Researcher: The target is a segment of human Pleckstrin homology-like domain family B member 1 (PHLDB1): SKVCRGYLVKMGGKIKSWKKRWFVFDRLKRTLSYYVDKHETKLKGVIYFQAIEEVYYDHLRSAAKKRFFRFTMVTESPNPALTFCVKTHDRLYYMVAPSAEAMRIWMDVIVTGAE

The starting binder is a nanobody: EVQLVESGGGLVQPGGSLRLSCAASGFTFDDYYMSWVRQAPGKGLEWIGRIYSGGSTSYNPSLKSLVTISRDNSKNTLYLQMNSLRAEDTATYYCAREIYFKRTDSSGKTTYYMDVWGQGTTVTVSS

Computed backbone of the complex, before any changes:
Amino acid sequence: SKVCRGYLVKMGGKIKSWKKRWFVFDRLKRTLSYYVDKHETKLKGVIYFQAIEEVYYDHLRSAAKKRFFRFTMVTESPNPALTFCVKTHDRLYYMVAPSAEAMRIWMDVIVTGAE
Amino acid sequence: EVQLVESGGGLVQPGGSLRLSCAASGFTFDDYYMSWVRQAPGKGLEWIGRIYSGGSTSYNPSLKSLVTISRDNSKNTLYLQMNSLRAEDTATYYCAREIYFKRTDSSGKTTYYMDVWGQGTTVTVSS
Repeated sequence: SKVCRGYLVKMGGKIKSWKKRWFVFDRLKRTLSYYVDKHETKLKGVIYFQAIEEVYYDHLRSAAKKRFFRFTMVTESPNPALTFCVKTHDRLYYMVAPSAEAMRIWMDVIVTGAE
Repeated sequence: EVQLVESGGGLVQPGGSLRLSCAASGFTFDDYYMSWVRQAPGKGLEWIGRIYSGGSTSYNPSLKSLVTISRDNSKNTLYLQMNSLRAEDTATYYCAREIYFKRTDSSGKTTYYMDVWGQGTTVTVSS
């Protein structure tokens, strides 16, 4: 689809705690933005498609990288099985989806957008 | 043991339709991207398309009108529906599991790696 919206729980940048954010994927703008909430009035960050280097399911990291283990541990995700990762050159984003189906949909849109 | 087993191949008349299946075992099927690839006699491998873990699809543009890829995660099964078959569609058809790697450098090129393949199922289109 051209746009995908929904809440994901992500690890914060400055304060390392898990925060619920309203994410907006926009294929036309080529951005993955996140806001404080669904009203989209307070932007907290933007991930540009061209900045995305890797997108992967957290639990499949070692299989995808053949003996590479996570640089940081899968440490404090409230639900590691529902966690996917987006790596840019500056940062590693950890996102927790509300369900396995939601996680796969978000992965699909992000992967196809960043292609 | 990770396995992919294709089935449903056989002889079909020109203009006919055929549905191939790929049974997956030994891994969490739901979380992997899957592809179909074919090889006609005396020719190289031809990528047909991919289905992503969430159900989105991408197709070889030259085959897009003829094929539909689907998956049933409850049955760990990948499908390839082929319609309006022609003699040139005669080939061995393989399913493959993909390990995804995504780069967004200046080229924008994405690399996919097929780490597990099935044995193939043969489709012959002939009157």

Both chains are numbered sequentially, without an antibody scheme. How does the nanobody sit?

Modeller: It has no reliable placement on the target. All structures and binding outcomes here are computed rather than measured, and may be mistaken.

Researcher: What happens with Ile99 to Leu and Phe101 to Leu, in the binder's CDR3 loop?

Modeller: Predicted binding is slightly weaker, so the start remains the working design. Both positions stay hydrophobic, and with neither version docking convincingly, contacts cannot explain the difference.

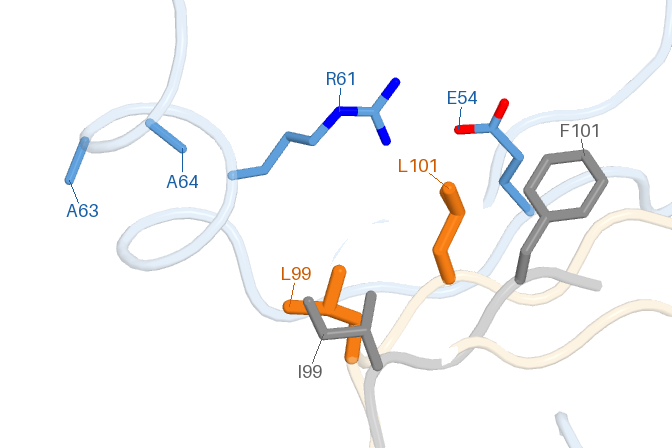
Ile99 to Leu and Phe101 to Leu near target Glu54 and Arg61, with old side chains gray, new ones orange and target residues blue. In every panel, a dashed line is a polar contact in that particular model; only those that persist from model to model count as bonds in the text.

Researcher: And Asp31 to Tyr and Tyr33 to Trp in CDR1, with Asp105 to Pro in CDR3?

Modeller: This candidate outperforms the start in silico and becomes the working design. A defined pose appears, with binder Trp33 lying against Met107 and Val111 on a target helix and hydrogen bonding to its Asp108. Binder Tyr31 touches target Ala100 and bonds through its backbone to target Tyr57, while Pro105 meets target Glu53. Tryptophan's broad ring and NH plausibly suit that greasy patch beside an acid, though its contribution is not isolated.

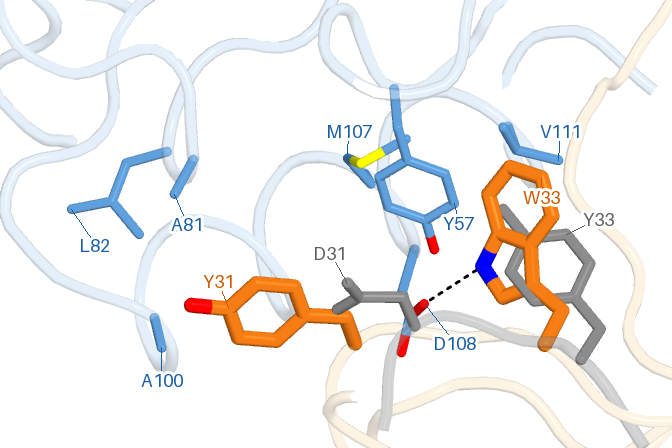
Asp31 to Tyr and Tyr33 to Trp, with target Tyr57, Ala100, Met107, Asp108 and Val111.

Researcher: What about reverting Tyr31 to Asp and Pro105 to Asp, and adding Ile99 to Leu?

Modeller: Predicted binding is essentially unchanged, and the working design stays. Binder Asp31 keeps the backbone bond and gains a salt bridge to target Arg104, while Leu99 reaches target Tyr57 as well as Leu60. Binder Asp105 has no lasting partner, and hydrogen bonds to target His59 and Gln50 disappear. Gains and losses may cancel.

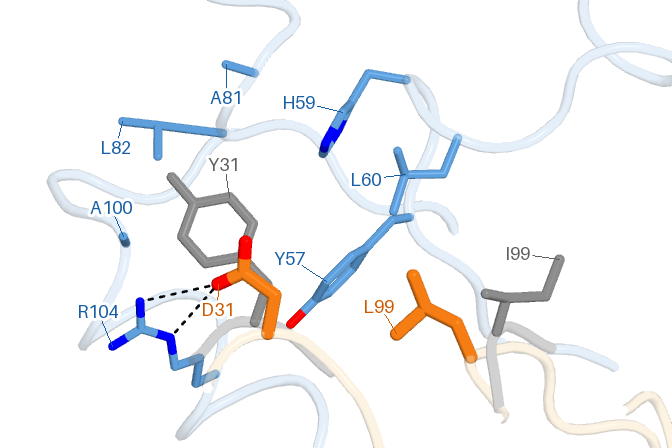
Ile99 to Leu and Tyr31 to Asp, with target Tyr57, Leu60, Ala100 and Arg104.

Researcher: How do Trp33 to Val, Ile99 to Leu, Thr110 to Arg and Tyr112 to His fare together?

Modeller: Predicted affinity falls, so they are dropped. The pose becomes uncertain. Previously, binder Trp33 and Tyr112 both rested on target Val111, Tyr112 bonded to target Glu115, and Thr110 grazed that same acid. Shrinking both aromatics may uncover the helix, but no single mutation can be blamed.

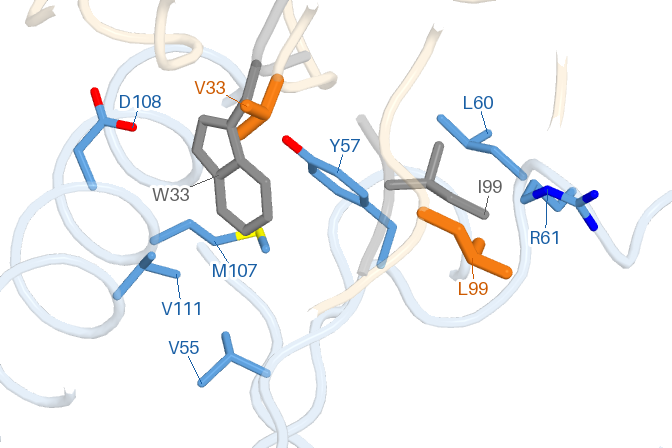
Trp33 to Val and Ile99 to Leu, with target Tyr57, Leu60, Met107, Asp108 and Val111.

Researcher: Suppose Tyr31 to Asp, Ile99 to Leu and Pro105 to Asp come with Tyr100 to Thr.

Modeller: Computed binding goes up slightly, and all four enter the working design. Binder Tyr100 lay against Glu54 and Tyr56 on a target strand, bonding to the acid. The smaller threonine keeps the Tyr56 contact and bonds to target Arg61 instead. Binder Leu99 now pairs backbone to backbone with target Tyr57, and Asp31 bridges to target Arg104, although binder Tyr112 loses its contacts. Since the other three mutations were neutral together, threonine seems to tip the balance, perhaps by letting the loop settle against the strand.

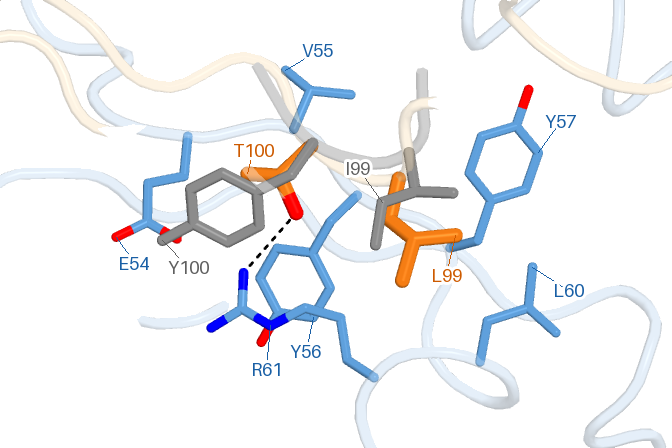
Tyr100 to Thr and Ile99 to Leu, with target Glu54, Tyr56, Tyr57, Leu60 and Arg61.

Researcher: What does Arg97 to Trp do, at the base of CDR3?

Modeller: It underperforms in silico and is set aside. The arginine only brushed target Leu60, whereas tryptophan presses against it, but binder Ser53 loses its backbone bond to target Asp108. The bulk or lost charge may shift the loops, costing more than the added packing returns.

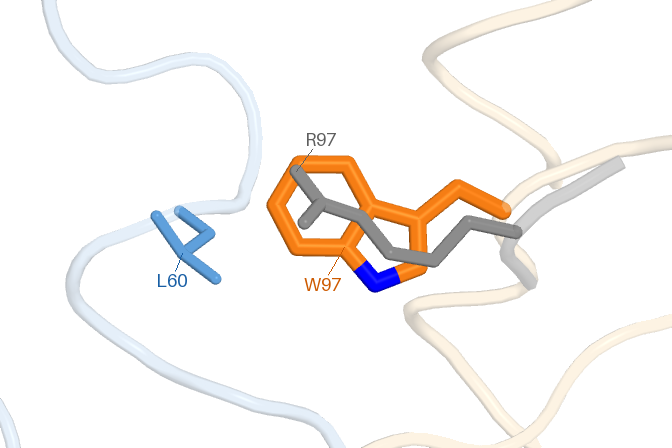
Arg97 to Trp beside target Leu60.

Researcher: And Ser53 to Thr alone, in CDR2?

Modeller: Predicted affinity holds about level, so serine stays. Threonine preserves the contact with target Arg104 and the backbone bond to target Asp108, and adds a side-chain bond to that acid. Binder Tyr113 picks up target Arg61, but binder Tyr32, Trp33 and Thr100 lose hydrogen bonds, which may offset the gains.

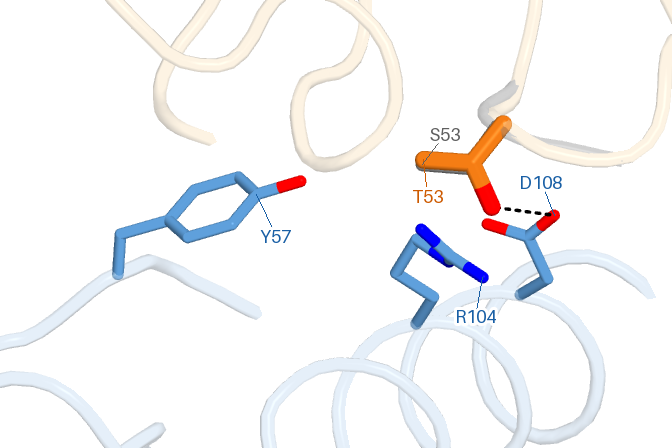
Ser53 to Thr, with target Tyr57, Arg104 and Asp108.

Researcher: What of Asp31 to Leu, Glu98 to Asp, Leu99 to Ile and Thr100 to Lys?

Modeller: Computed binding barely moves, and none is kept. Binder Leu31 trades a salt bridge for packing against target Met103 and Arg104, while binder Asp30 takes over the bridge. Lys100 gives up the bond to target Arg61 but pairs with target Glu54 and lies along Tyr56 and Leu60 there. Binder positions 98 and 99 keep their contacts. It looks like an even exchange.

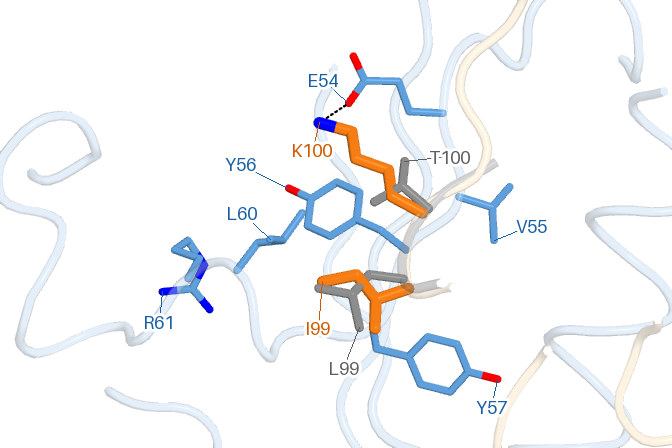
Thr100 to Lys and Leu99 to Ile, with target Glu54, Tyr56, Tyr57, Leu60 and Arg61.

Researcher: Take Asp31 to Leu and Thr100 to Lys with Ser53 to Thr and Lys109 to Glu instead.

Modeller: Predicted binding is far weaker, and the working design stands. No dependable pose remains to support the former contacts with target Tyr56, Arg61, Arg104 and Asp108. Binder Lys109, in CDR3, had no stable partner, and the other mutations were tolerated in other candidates, so the contacts leave this unexplained.

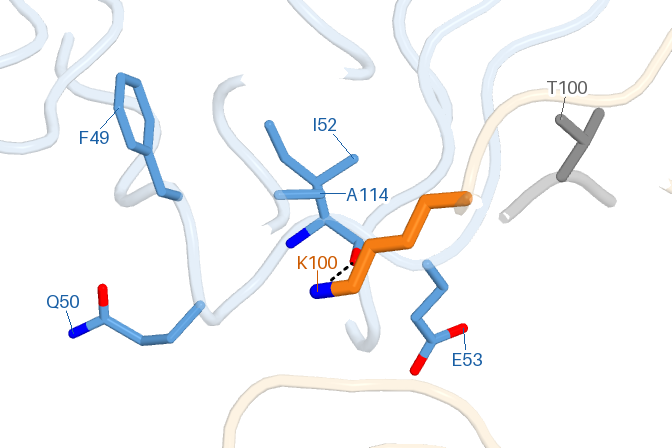
Thr100 to Lys, with the old binder overlaid on the new pose, near target Gln50, Ile52 and Glu53.

Researcher: How about Thr100 to Lys with Lys102 to Tyr?

Modeller: Predicted affinity falls sharply, so the pair is discarded. Binder Thr100 had touched target Tyr56 and Arg61, and Lys102 had leaned on target Glu54. With both strand contacts altered, the nanobody cannot be placed reliably, and the two effects cannot be separated.

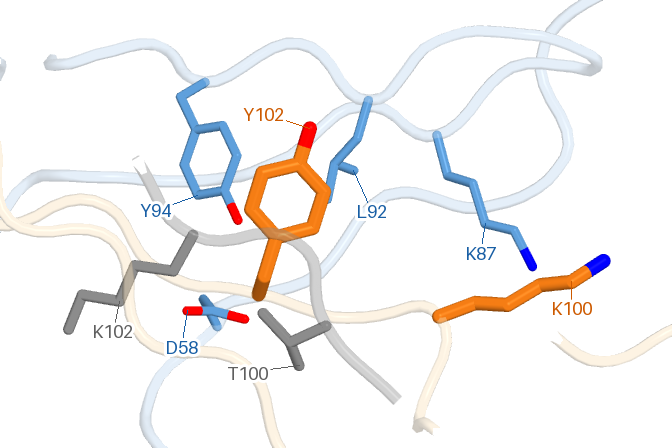
Lys102 to Tyr and Thr100 to Lys, with the old binder overlaid on the new pose, near target Asp58, Lys87, Leu92 and Tyr94.

Researcher: And Lys102 to Tyr with Ser53 to Thr and Leu99 to Ile?

Modeller: Predicted binding is greatly improved, making this the working design. The pose shifts. Where the lysine met only target Glu54, binder Tyr102 nestles between the target's Ile52 to Val55 stretch and its Val111, Ala114 and Glu115. It pairs backbones with target Val55 and hydrogen bonds to the backbone of target Ala114.

Binder Thr53 now bonds to target Tyr57, and the backbones of binder Gly55 and Ser56 engage target Asp108. Binder Asp31 leaves target Tyr57 and Arg104 for His59, while Ile99 loses steady contact. A ring spanning strand and helix is a plausible source of the gain, but three mutations came together, and the same tyrosine fared poorly alongside Lys100.

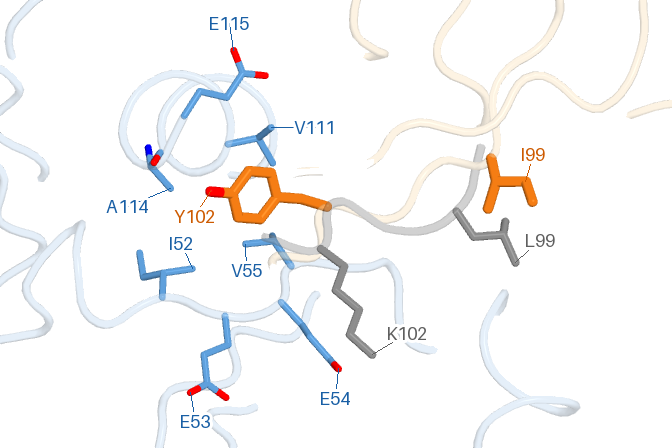
Lys102 to Tyr and Leu99 to Ile, with target Ile52 to Val55, Val111, Ala114 and Glu115.

Researcher: What does Thr100 to Lys do by itself here?

Modeller: Computed binding goes down steeply, so threonine is retained. It rested against target Tyr57, and with lysine there is no trustworthy pose. A long, charged side chain probably fits this arrangement badly, although one combination in the earlier pose accommodated it with a salt bridge to target Glu54.

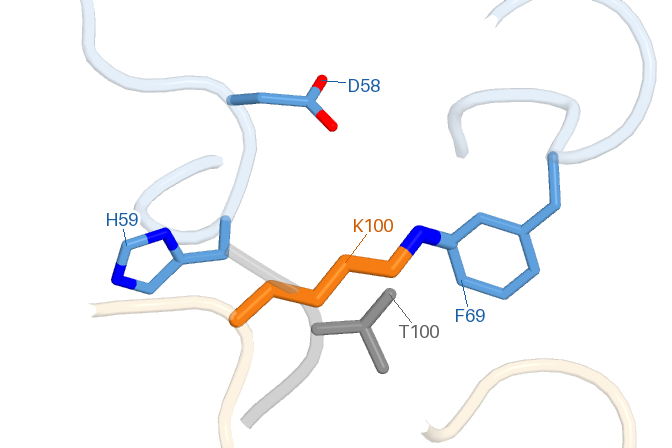
Thr100 to Lys, with the old binder overlaid on the new pose, near target Asp58, His59 and Phe69.

Researcher: What about Gly54 to Arg in CDR2, with Glu98 to Asp?

Modeller: That candidate underperforms badly in silico and is not adopted. Its placement is unresolved. Binder Gly54 had bonded through its backbone to target Asp108, whereas Glu98 had no persistent contact. Arginine is the likelier cause, since it could distort a tight glycine turn or repel target Arg104, but it is not isolated.

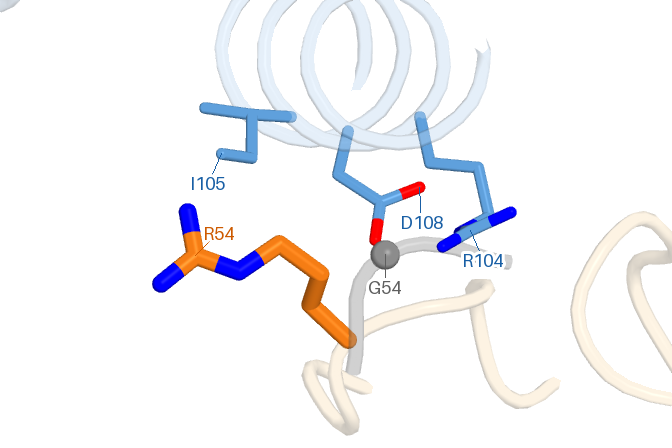
Gly54 to Arg, with target Arg104, Ile105 and Asp108.

Researcher: And Asp31 to Leu, Thr53 to Ser and Thr100 to Lys?

Modeller: Predicted binding is greatly reduced, leaving the working design as it is. No clear pose survives. Binder Asp31 had a hydrogen bond to target His59 that leucine's side chain cannot make, and Thr53 had packed against target Tyr57 and Arg104. Lys100 alone produces a large drop, so the cost of the other two is unknown.

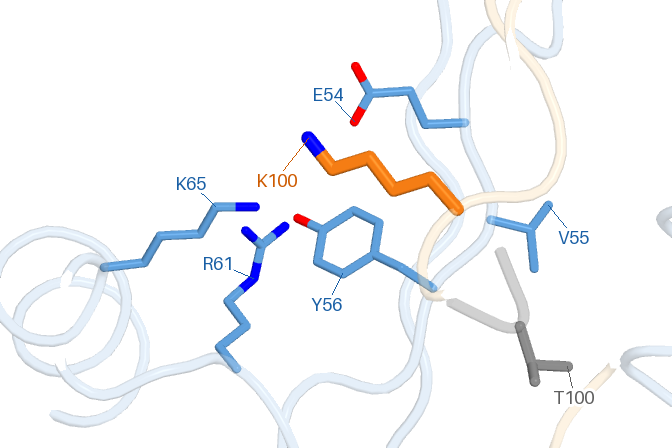
Thr100 to Lys, with the old binder overlaid on the new pose, near target Glu54, Tyr56 and Arg61.

Researcher: Which design comes out best overall?

Modeller: The one carrying Tyr33 to Trp, Ser53 to Thr, Tyr100 to Thr and Lys102 to Tyr. Its predicted binding is far stronger than the start's, with moderate confidence in the interface. Its sequence is: EVQLVESGGGLVQPGGSLRLSCAASGFTFDDYWMSWVRQAPGKGLEWIGRIYTGGSTSYNPSLKSLVTISRDNSKNTLYLQMNSLRAEDTATYYCAREITFYRTDSSGKTTYYMDVWGQGTTVTVSS

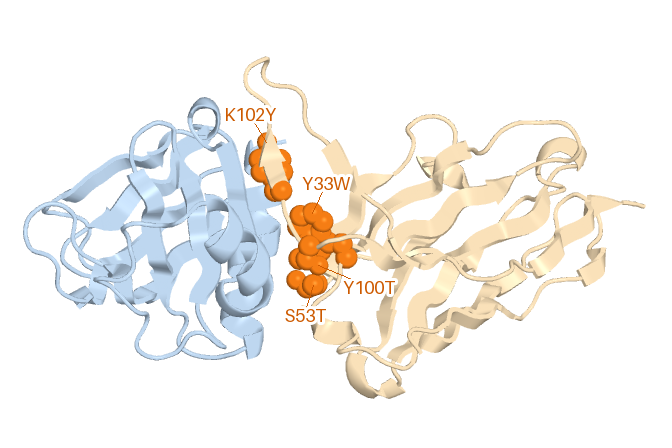
The final complex, with the target pale blue, the binder pale orange and side chains that differ from the start as orange spheres.

Researcher: So what does this target want from a binder?

Modeller: The predictions favor gripping its strand and the neighboring helix together. On the strand, that means aromatics in CDR3: Phe101 against target Glu54 and Tyr56, and Tyr102 reaching across to the helix, with binder positions 102 and 104 pairing backbones with target Val55 and Glu53. Small, neutral threonines at binder positions 53 and 100 suit target Tyr57.

On the helix, they favor binder aromatics Trp33 and Tyr52 over target Val111, and a compact turn from binder Gly54 to Ser56 offering backbone hydrogen bonds to target Asp108. Polar contacts complete the interface, with binder Asp31 bonding to target His59, and binder Tyr52 and Tyr112 to target Glu115.

They disfavor lysine at binder position 100 and, in the earlier pose, tryptophan at 97. Combinations that shrink the binder's Trp33 and Tyr112 or put arginine at its position 54 also look best avoided. Added contacts alone do not ensure stronger predicted binding, so each mutation needs judging alongside its neighbors and the pose they produce.